The target is a DUF3870 domain-containing protein from Staphylococcus delphini, and the sequence used here may be a single domain of it. The binding site spans strands that mix acidic and hydrophobic side chains, the N-terminal tail, and neighboring loops and helices. Every structure and outcome below is a model's prediction, presumably a reasonable guess, and none has been measured.

Target sequence: MGENNTILVTGFAQLPKGTPLYELHRHIACVLEIDLETAIITDASFNFILSTTNQFLSSLVIGYCLHDGIVELSKTIQTKFISGEQKALIQSINACFDRYQYFLERSRQ

The starting binder is a nanobody of 121 residues: QVQLVESGGGLVQAGDSLRLSCAASGLTISKNVMGWFRQAPGREREFVASIGLAGPRHYGTDSVKGRFAISRDNAKNTMYLQMNSLKPEDTAVYYCAALRSRISSGRSDYWGQGTQVTVSS

The two are predicted to dock like this:
């Protein structure tokens, strides 16, 4: 049964001006822990102001498999996270996905 | 403590169906990423299927897509793997697992003992 084999990827996206989070951080940060055997997101962290928001988003994202891309995850976020930050959040997750894909390409070398 | 117990394996003919069960105690299935893995002799362990916290389901390879279905019954704290149109290549020990965060929990995954599935031609 091999050792734990996870990586951590980060992704950022600029917030729209006029949102409360923009005044604090300018960017949404997304951090994903990914299991390399399954490509499943095993943990997720975000830099929103309130812990309720971060916990809800983490519970929504944890368990998605990145081998299937992020289209379905994005649709789920669009349905369940009604906020001015929605697009920026999806962009930050897409940045994590892009970094994961880059990691996989380098690992094949 | 945490215990995952698989059942439902056995010897079957090609084309048959089986349903595997994973009964959990000491953890809540709906609050964990749950999965099925399999290992055939001389081969590396293979991811078969998973179900996430919010219910999304994923499958490991094209060879199991459309034939296998993962599900859970939260009231019984039990996860299932329905395996249809079984082939000799599906012969393996099947394990259920709870995949854990290494960062936030500091813990390794939990694994069941495995249940043998043997598919004869």
């Amino acid at each position: 049964m091999g050792e734990n084999n996870t990586i951590l990827v980060t992704g950022f996206a600029q917030l729209p001006k006029g949102t409360p989070l923009y005044e604090l951080h300018r960017h949404i940060a997304c951090v994903l822990e990914i299991d390399l055997e399954t490509a499943i997101i095993t943990d997720a962290s975000f830099n929103f102001i309130l812990s309720t928001t971060n916990q809800f988003l983490s519970s929504l994202v944890i368990g998605y498999c990145l081998h299937d891309g992020i289209v379905e995850l994005s649709k789920t976020i669009q349905t369940k996270f009604i906020s001015g930050e929605q697009k920026a959040l999806i962009q930050s997750i897409n940045a994590c996905f892009d970094r994961y894909q880059y990691f996989l390409e380098r690992s094949r070398q | 403590q945490v215990q995952l117990v698989e059942s439902g394996g056995g010897l079957v003919q090609a084309g048959d169906s089986l349903r595997l069960s994973c009964a959990a105690s000491g953890l809540t299935i709906s609050k964990n990423v749950m999965g099925w893995f399999r290992q055939a002799p001389g081969r590396e362990r293979e991811f078969v299927a998973s179900i996430g916290l919010a219910g999304p389901r994923h499958y490991g390879t094209d060879s199991v897509k459309g034939r296998f279905a993962i599900s859970r019954d939260n009231a019984k704290n039990t996860m299932y793997l329905q395996m249809n149109s079984l082939k000799p290549e599906d012969t393996a020990v099947y394990y259920c697992a709870a995949l854990r965060s290494r960062i936030s929990s500091g813990r390794s995954d939990y694994w069941g003992q495995g249940t043998q599935v043997t598919v004869s031609s």

Numbering runs sequentially along each chain and follows no antibody scheme. Each variant is made from the working design, the best so far, and compared with it.

What does L99E do in CDR3, where the binder's Leu99 grazes target Thr38, Ile40 and Thr42? The modelled interface deteriorates sharply, and the swap is dropped. No reliable pose emerges, probably because a carboxylate is poorly suited to a partly hydrophobic patch near target Asp35.

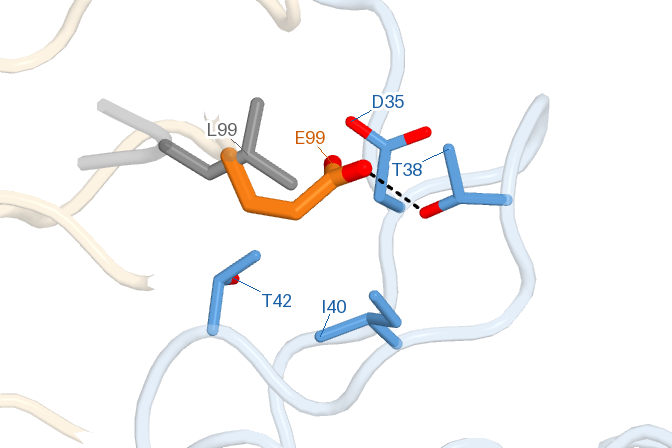
L99E beside target Asp35, Thr38, Ile40 and Thr42, with the old side chain gray, the new one orange and target residues blue. Here and below, any dashes link polar atoms that lie close in one sampled model; only those that persist from model to model count as bonds in the text.

How do H58S and I103M fare together? His58 in CDR2 lies against target Tyr64, Cys65 and Asp68, hydrogen bonding to Asp68 and the Cys65 backbone, while Ile103 in CDR3 rests on target Leu8 and Glu33. The variant performs about the same in silico and is not kept. Ser58 retains the Cys65 bond, and Met103 finds no lasting partner. A new backbone hydrogen bond from binder Ala54 to target Ser59 may offset the losses.

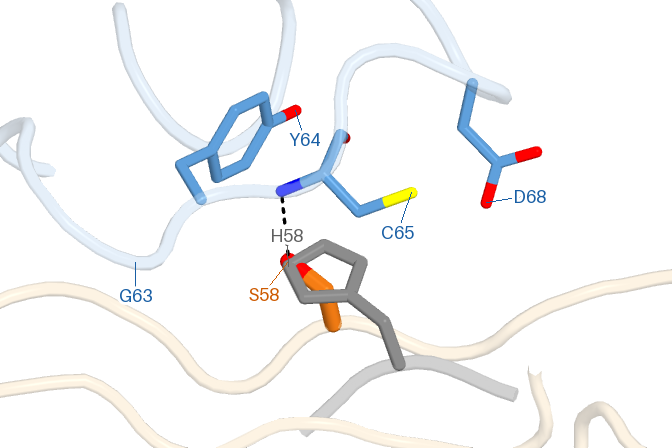
H58S with target Gly63, Tyr64, Cys65 and Asp68.

What follows from S101Y, given that Ser101 in CDR3 hydrogen bonds to target Glu33 and Asp43? The swap is computed to be unfavorable and is set aside. The model cannot place the binder with confidence. A small hydroxyl side chain can reach both carboxylates at close range, whereas a tyrosine ring is probably too bulky to do so.

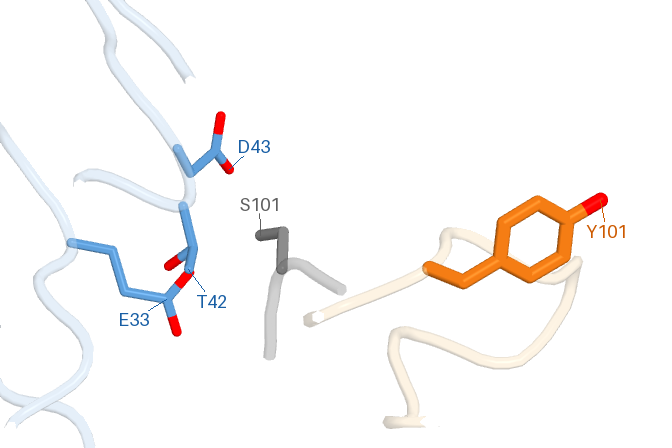
S101Y overlaid on the earlier pose, near target Glu33, Thr42 and Asp43.

What if S101Y comes with R102T? Next to Ser101 and its acidic partners, the binder's Arg102 contacts target Asn4 and Thr6, hydrogen bonding to Asn4 and, through its backbone, to Glu33. This variant underperforms in silico and is discarded. Its pose is also uncertain. S101Y is unfavorable alone, so the result says little about Thr102 except that it offers no rescue.

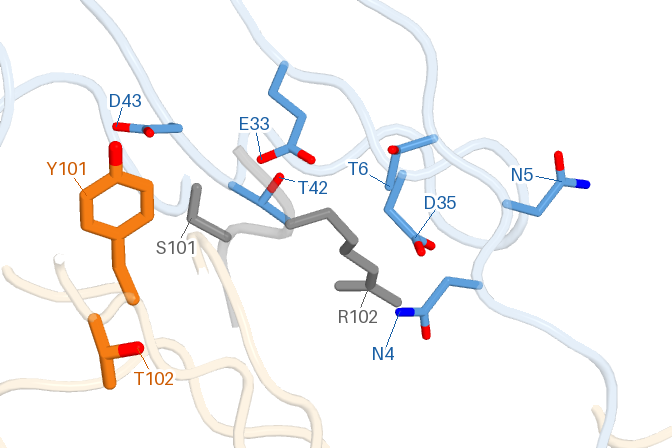
S101Y and R102T overlaid on the earlier pose, near target Asn4, Thr6, Glu33 and Asp43.

How does the binder respond to V33M with S50T? Val33 in CDR1 sits against target Ile62 and Gly63, and Ser50 in CDR2 brushes target Ile40. The modelled interface deteriorates, so neither swap stays. No dependable pose is found. Both side chains grow and may crowd the target, but their effects cannot be separated.

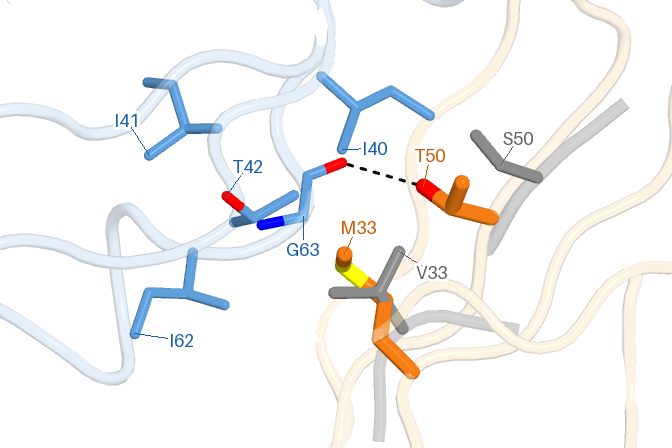
V33M and S50T near target Ile40, Ile62 and Gly63.

What comes of S104Y, which replaces a CDR3 serine hydrogen bonded to target Asp43? The computed result is essentially unchanged, and the working design stands. Tyr104 has no stable partner, and the binder shifts. Its Ser50 and His58 now bond to the backbone of target Gly63 and Ile62, respectively, while its Val33 leaves those residues. The gains and losses appear to cancel.

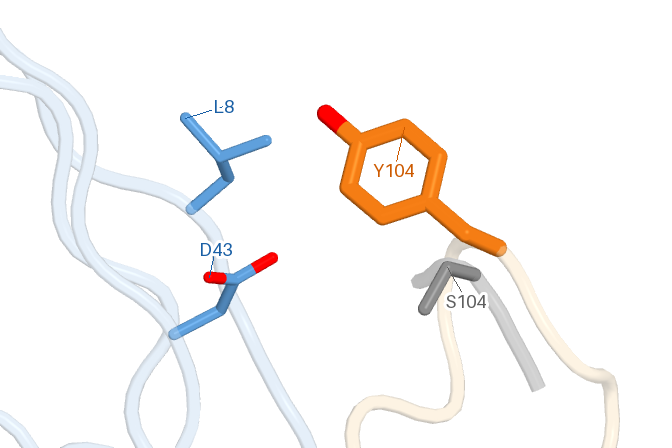
S104Y near target Leu8 and Asp43, with the old binder overlaid on the new pose.

What is the effect of H58E, where the binder's histidine meets target Tyr64, Cys65 and Asp68? It is computed to be strongly unfavorable and is rejected. The model settles on no clear pose. Since neutral serine was tolerated here alongside I103M, the likely trouble is a negative charge placed next to target Asp68.

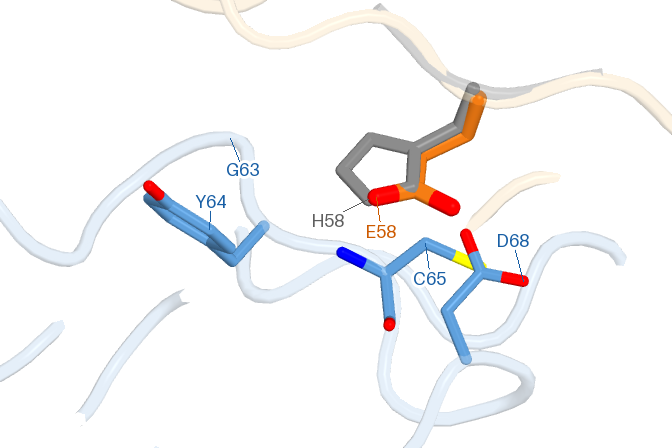
H58E overlaid on the earlier pose, near target Tyr64, Cys65 and Asp68.

What happens with R100S and R107S in CDR3, where Arg100 only skims target Thr42 and Arg107 has no consistent contact? The modelled interface improves, and this becomes the working design. Ser100 lightly touches target Thr6 and Thr42, and Ser107 brushes the tail from Gly2 to Asn5.

The pose also shifts. Binder Phe37 gains target Ile40, and binder Ser50 and His58 bond to the backbone of target Gly63 and Ile62. Binder Val33 loses those two residues, and binder Phe47 loses target Thr38. Removing long, little-used side chains may let CDR3 settle, though neither swap can be credited alone. S104Y gave the same contact changes without a gain, so these do not explain the result by themselves.

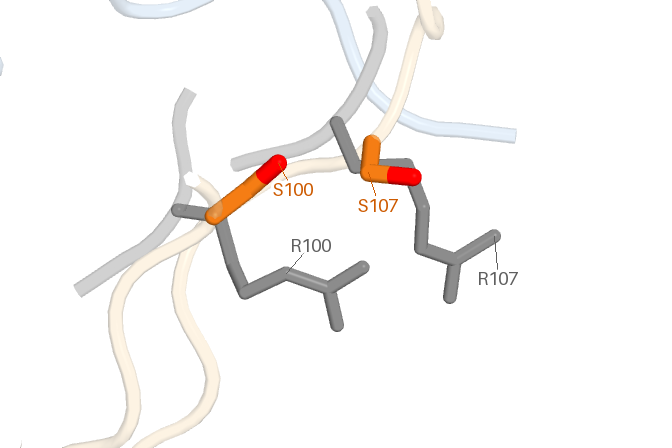
R100S and R107S, with the old binder overlaid on the new pose and no target residue near enough to draw.

How does L99I fare, now that the binder's Leu99 rests firmly on target Thr38, Ile40 and Thr42? It outperforms the working design in silico and is carried forward. Ile99 lies against target Asp35 and Ile40, and binder Val33 regains target Gly63, although the salt bridge from binder Arg45 to target Glu37 is lost. Unlike glutamate, isoleucine keeps the position hydrophobic, and its branching nearer the backbone may fit the strand surface better.

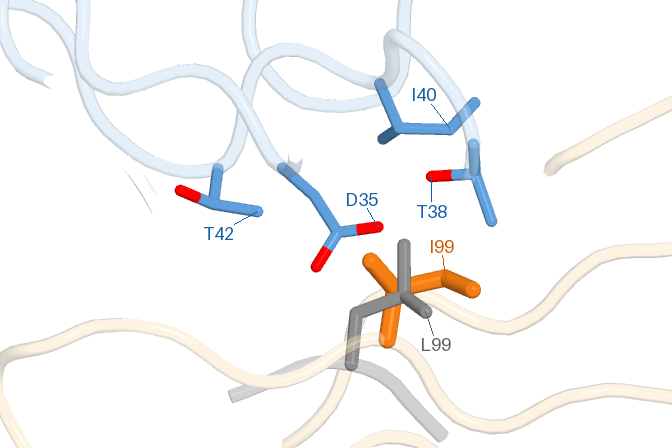
L99I with target Asp35, Thr38, Ile40 and Thr42.

What does P56M change in CDR2, where Pro56 now makes only slight contact with target Ser59? The swap is computed to be favorable and joins the working design. Met56 reaches target Leu60, binder His58 gains a hydrogen bond to the Leu60 backbone, and binder Ile103 contacts target Leu8. A long, flexible hydrophobic side chain plausibly covers helix surface that proline cannot reach.

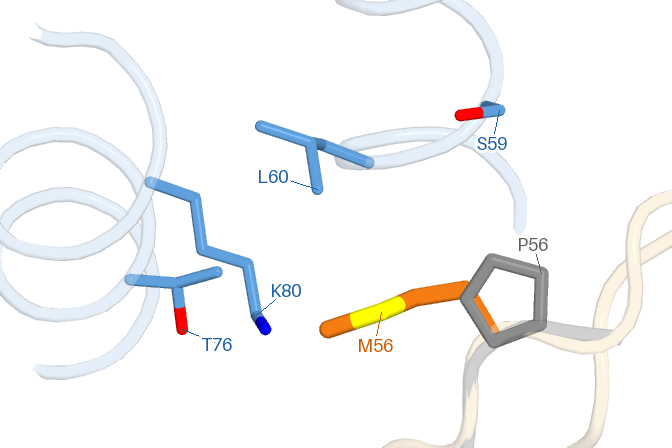
P56M with target Ser59, Leu60, Thr76 and Lys80.

How is S50Q received, with the binder's Ser50 hydrogen bonded to the backbone of target Gly63? The variant underperforms badly in silico, and serine stays. No trustworthy pose results. A serine bonded to the target's backbone lies very close to it, which probably leaves no room for glutamine.

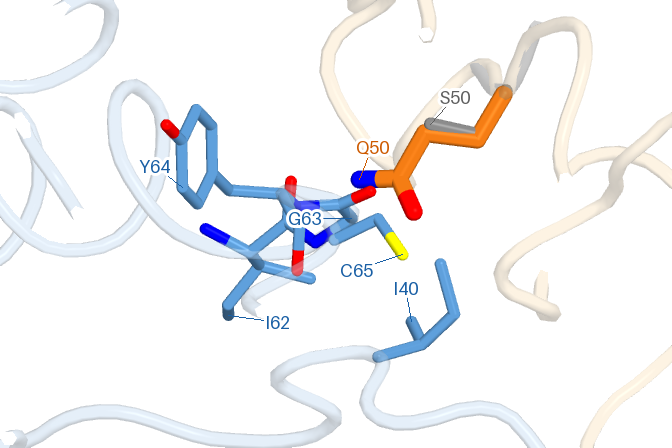
S50Q overlaid on the earlier pose, near target Ile40, Ile62, Gly63 and Cys65.

What about R102L with Y110T, both in CDR3? Arg102 lies along target Asn4 and Thr6 with its backbone bonded to Glu33, while Tyr110 just reaches target Met1. The modelled interface deteriorates greatly, and the pair is dropped. The binder's placement becomes uncertain. Losing a long, positive side chain near an acidic surface is a plausible cause, but this variant does not isolate it.

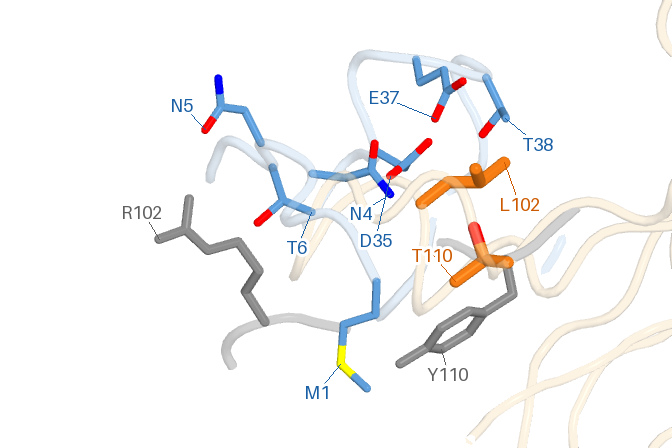
R102L and Y110T overlaid on the earlier pose, near target Met1, Asn4, Thr6 and Asp35.

Where do S50T and S100E lead? The binder's Ser50 bonds to the backbone of target Gly63, and its Ser100 grazes target Thr6 and Thr42. The combination is computed to be highly unfavorable and is not adopted. Thr50 keeps the bond and presses against Gly63, Glu100 skims Thr42, and binder Ile103 loses both target Leu8 and its backbone bond to Glu33. Added negative charge may displace CDR3, but S50T appeared in another unfavorable pair, so either swap could be responsible.

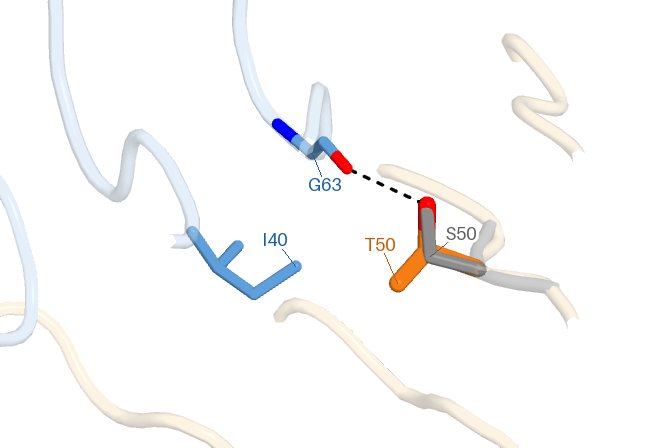
S50T with target Ile40 and Gly63.

What does S100A do to the binder's light contact with target Thr6 and Thr42? The modelled interface holds about level, and Ser100 remains. Ala100 brushes the same residues plus target Asp35. Binder Arg102 gains a salt bridge to target Glu33, while binder Ser101 loses its bond to that residue. Position 100 seems not to need its hydroxyl.

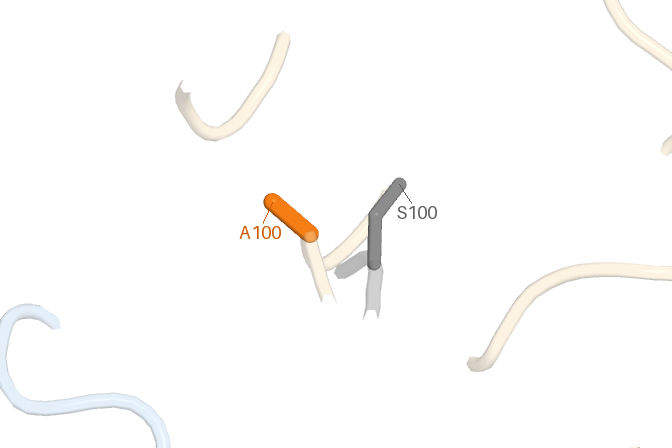
S100A, with no target residue near enough to draw.

How does S104R compare with the binder's serine, which hydrogen bonds to target Asp43? The variant underperforms in silico and is left behind. Arg104 does form a salt bridge with Asp43, but the pose moves. Binder Ser50, Met56 and Phe47 lose target Gly63, Leu60 and Cys65, respectively, while some contacts of the starting design return. The new charge pair apparently fails to repay what is lost elsewhere.

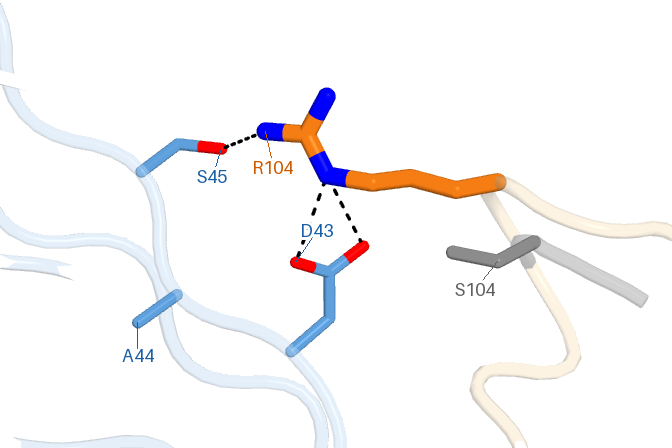
S104R with target Asp43, Ala44 and Ser45.

What results from D109Y, given that Asp109 in CDR3 sits near the like charges of target Asp35 and Glu37? The modelled interface deteriorates steeply, so the working design is unchanged. Tyr109 hydrogen bonds to Asp35, yet the binder shifts as it does with S104R, losing the same contacts. The large ring probably forces that move, outweighing any relief from repulsion.

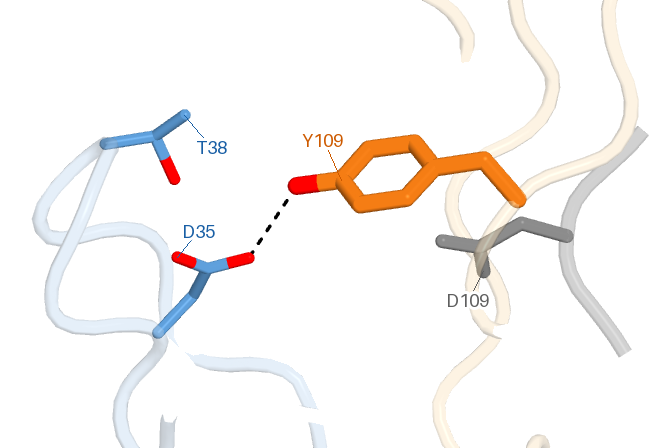
D109Y near target Asp35 and Thr38, with the old binder overlaid on the new pose.

How do M56S and H58Y work together in CDR2? Met56 rests on target Leu60, while His58 bonds to the backbone of target Leu60 and Ile62 and lies against Gly63 and Tyr64. The pair is computed to be unfavorable and is not retained. Ser56 bonds to the backbone of target Ser59. Tyr58 keeps the Leu60 bond and Tyr64 contact and reaches target Leu73, but loses Ile62 and Gly63. Giving up methionine's hydrophobic contact would fit the P56M result, though tyrosine may share the blame.

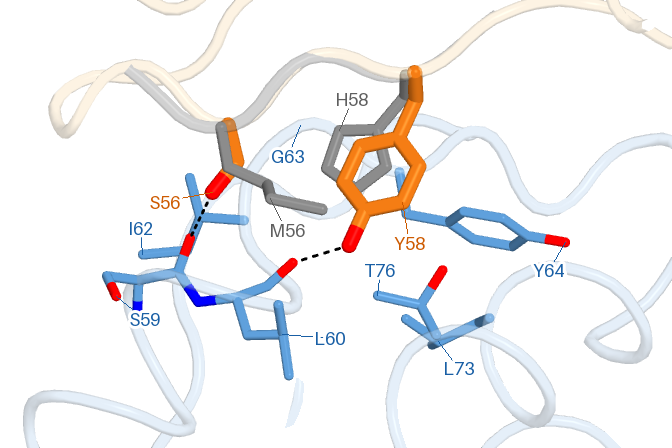
M56S and H58Y with target Ser59, Leu60, Ile62, Tyr64 and Leu73.

What is the outcome of L53A with Y110T, when Leu53 in CDR2 and Tyr110 in CDR3 only graze target Ile62 and Met1, respectively? The variant roughly ties in silico and is not taken up. Neither new residue holds a contact, and binder Arg102 gains salt bridges to target Glu33 and Asp43 as a few other contacts lapse. Both positions look peripheral, which points to R102L as the likelier problem in its pairing with Y110T.

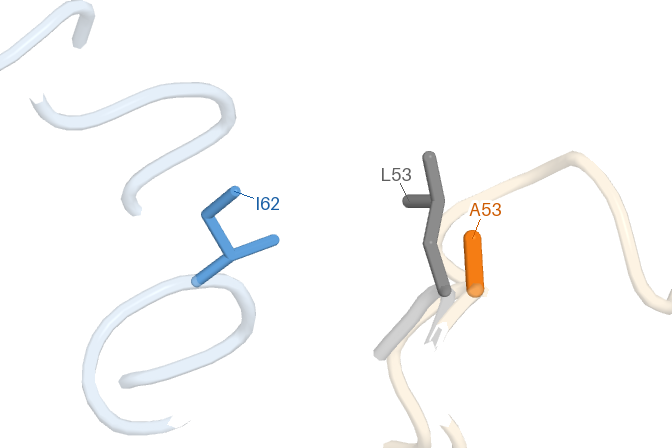
L53A beside target Ile62.

What does D109T do where the binder's aspartate faces target Asp35 and Glu37? The swap is computed to be about neutral, and Asp109 stays. Thr109 hydrogen bonds to Asp35, binder Val33 gains target Ile40, and binder Ile103 loses target Leu8. Tyrosine makes the same bond with a far poorer result, suggesting that size matters more here than removing the charge.

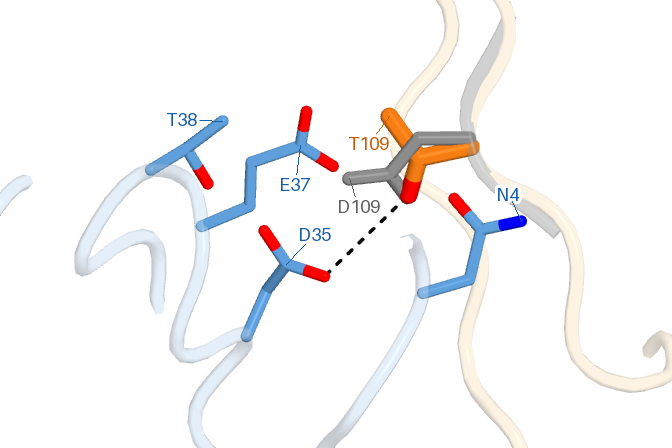
D109T with target Asn4, Asp35, Glu37 and Thr38.

The best design overall carries P56M, L99I, R100S and R107S. It far outperforms the starting nanobody in silico, and its interface is predicted with confidence.

Final sequence: QVQLVESGGGLVQAGDSLRLSCAASGLTISKNVMGWFRQAPGREREFVASIGLAGMRHYGTDSVKGRFAISRDNAKNTMYLQMNSLKPEDTAVYYCAAISSRISSGSSDYWGQGTQVTVSS

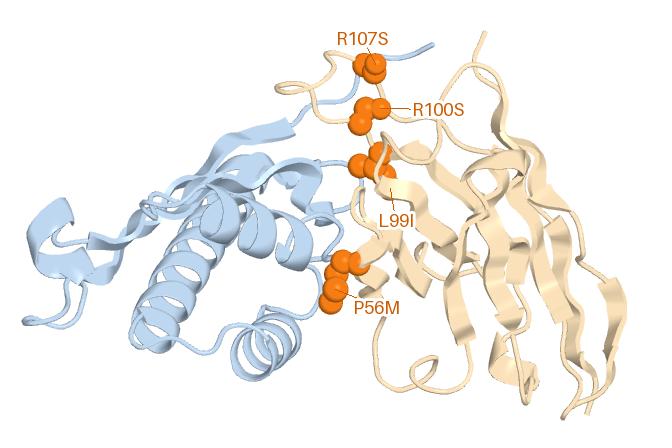
The final complex, with the target pale blue, the binder pale orange and side chains that differ from the start as orange spheres.

Against this target, the predictions favor hydrophobic contact at two spots: a branched isoleucine at binder position 99 on target Ile40, supported by framework Phe37 and Phe47, and a methionine at binder position 56 on target Leu60. Between them, the binder's small Ser50 and its His58 hydrogen bond to the target backbone at Leu60, Ile62 and Gly63.

In CDR3, the predictions favor keeping Ser101 and Ser104 for target Glu33 and Asp43, Arg102 along the target's Asn4 and Thr6, and Ile103 on its Leu8, although some swaps at 103 and 104 are tolerated. Small residues at binder positions 100 and 107 do better than the arginines, at least when changed together, and positions 53 and 110 appear to matter little.

The predictions disfavor glutamate at binder positions 58 and 99, bulk at 50, 101 and 109, and arginine at 104. A new salt bridge or hydrogen bond is not expected to help if it pulls the binder off its other contacts.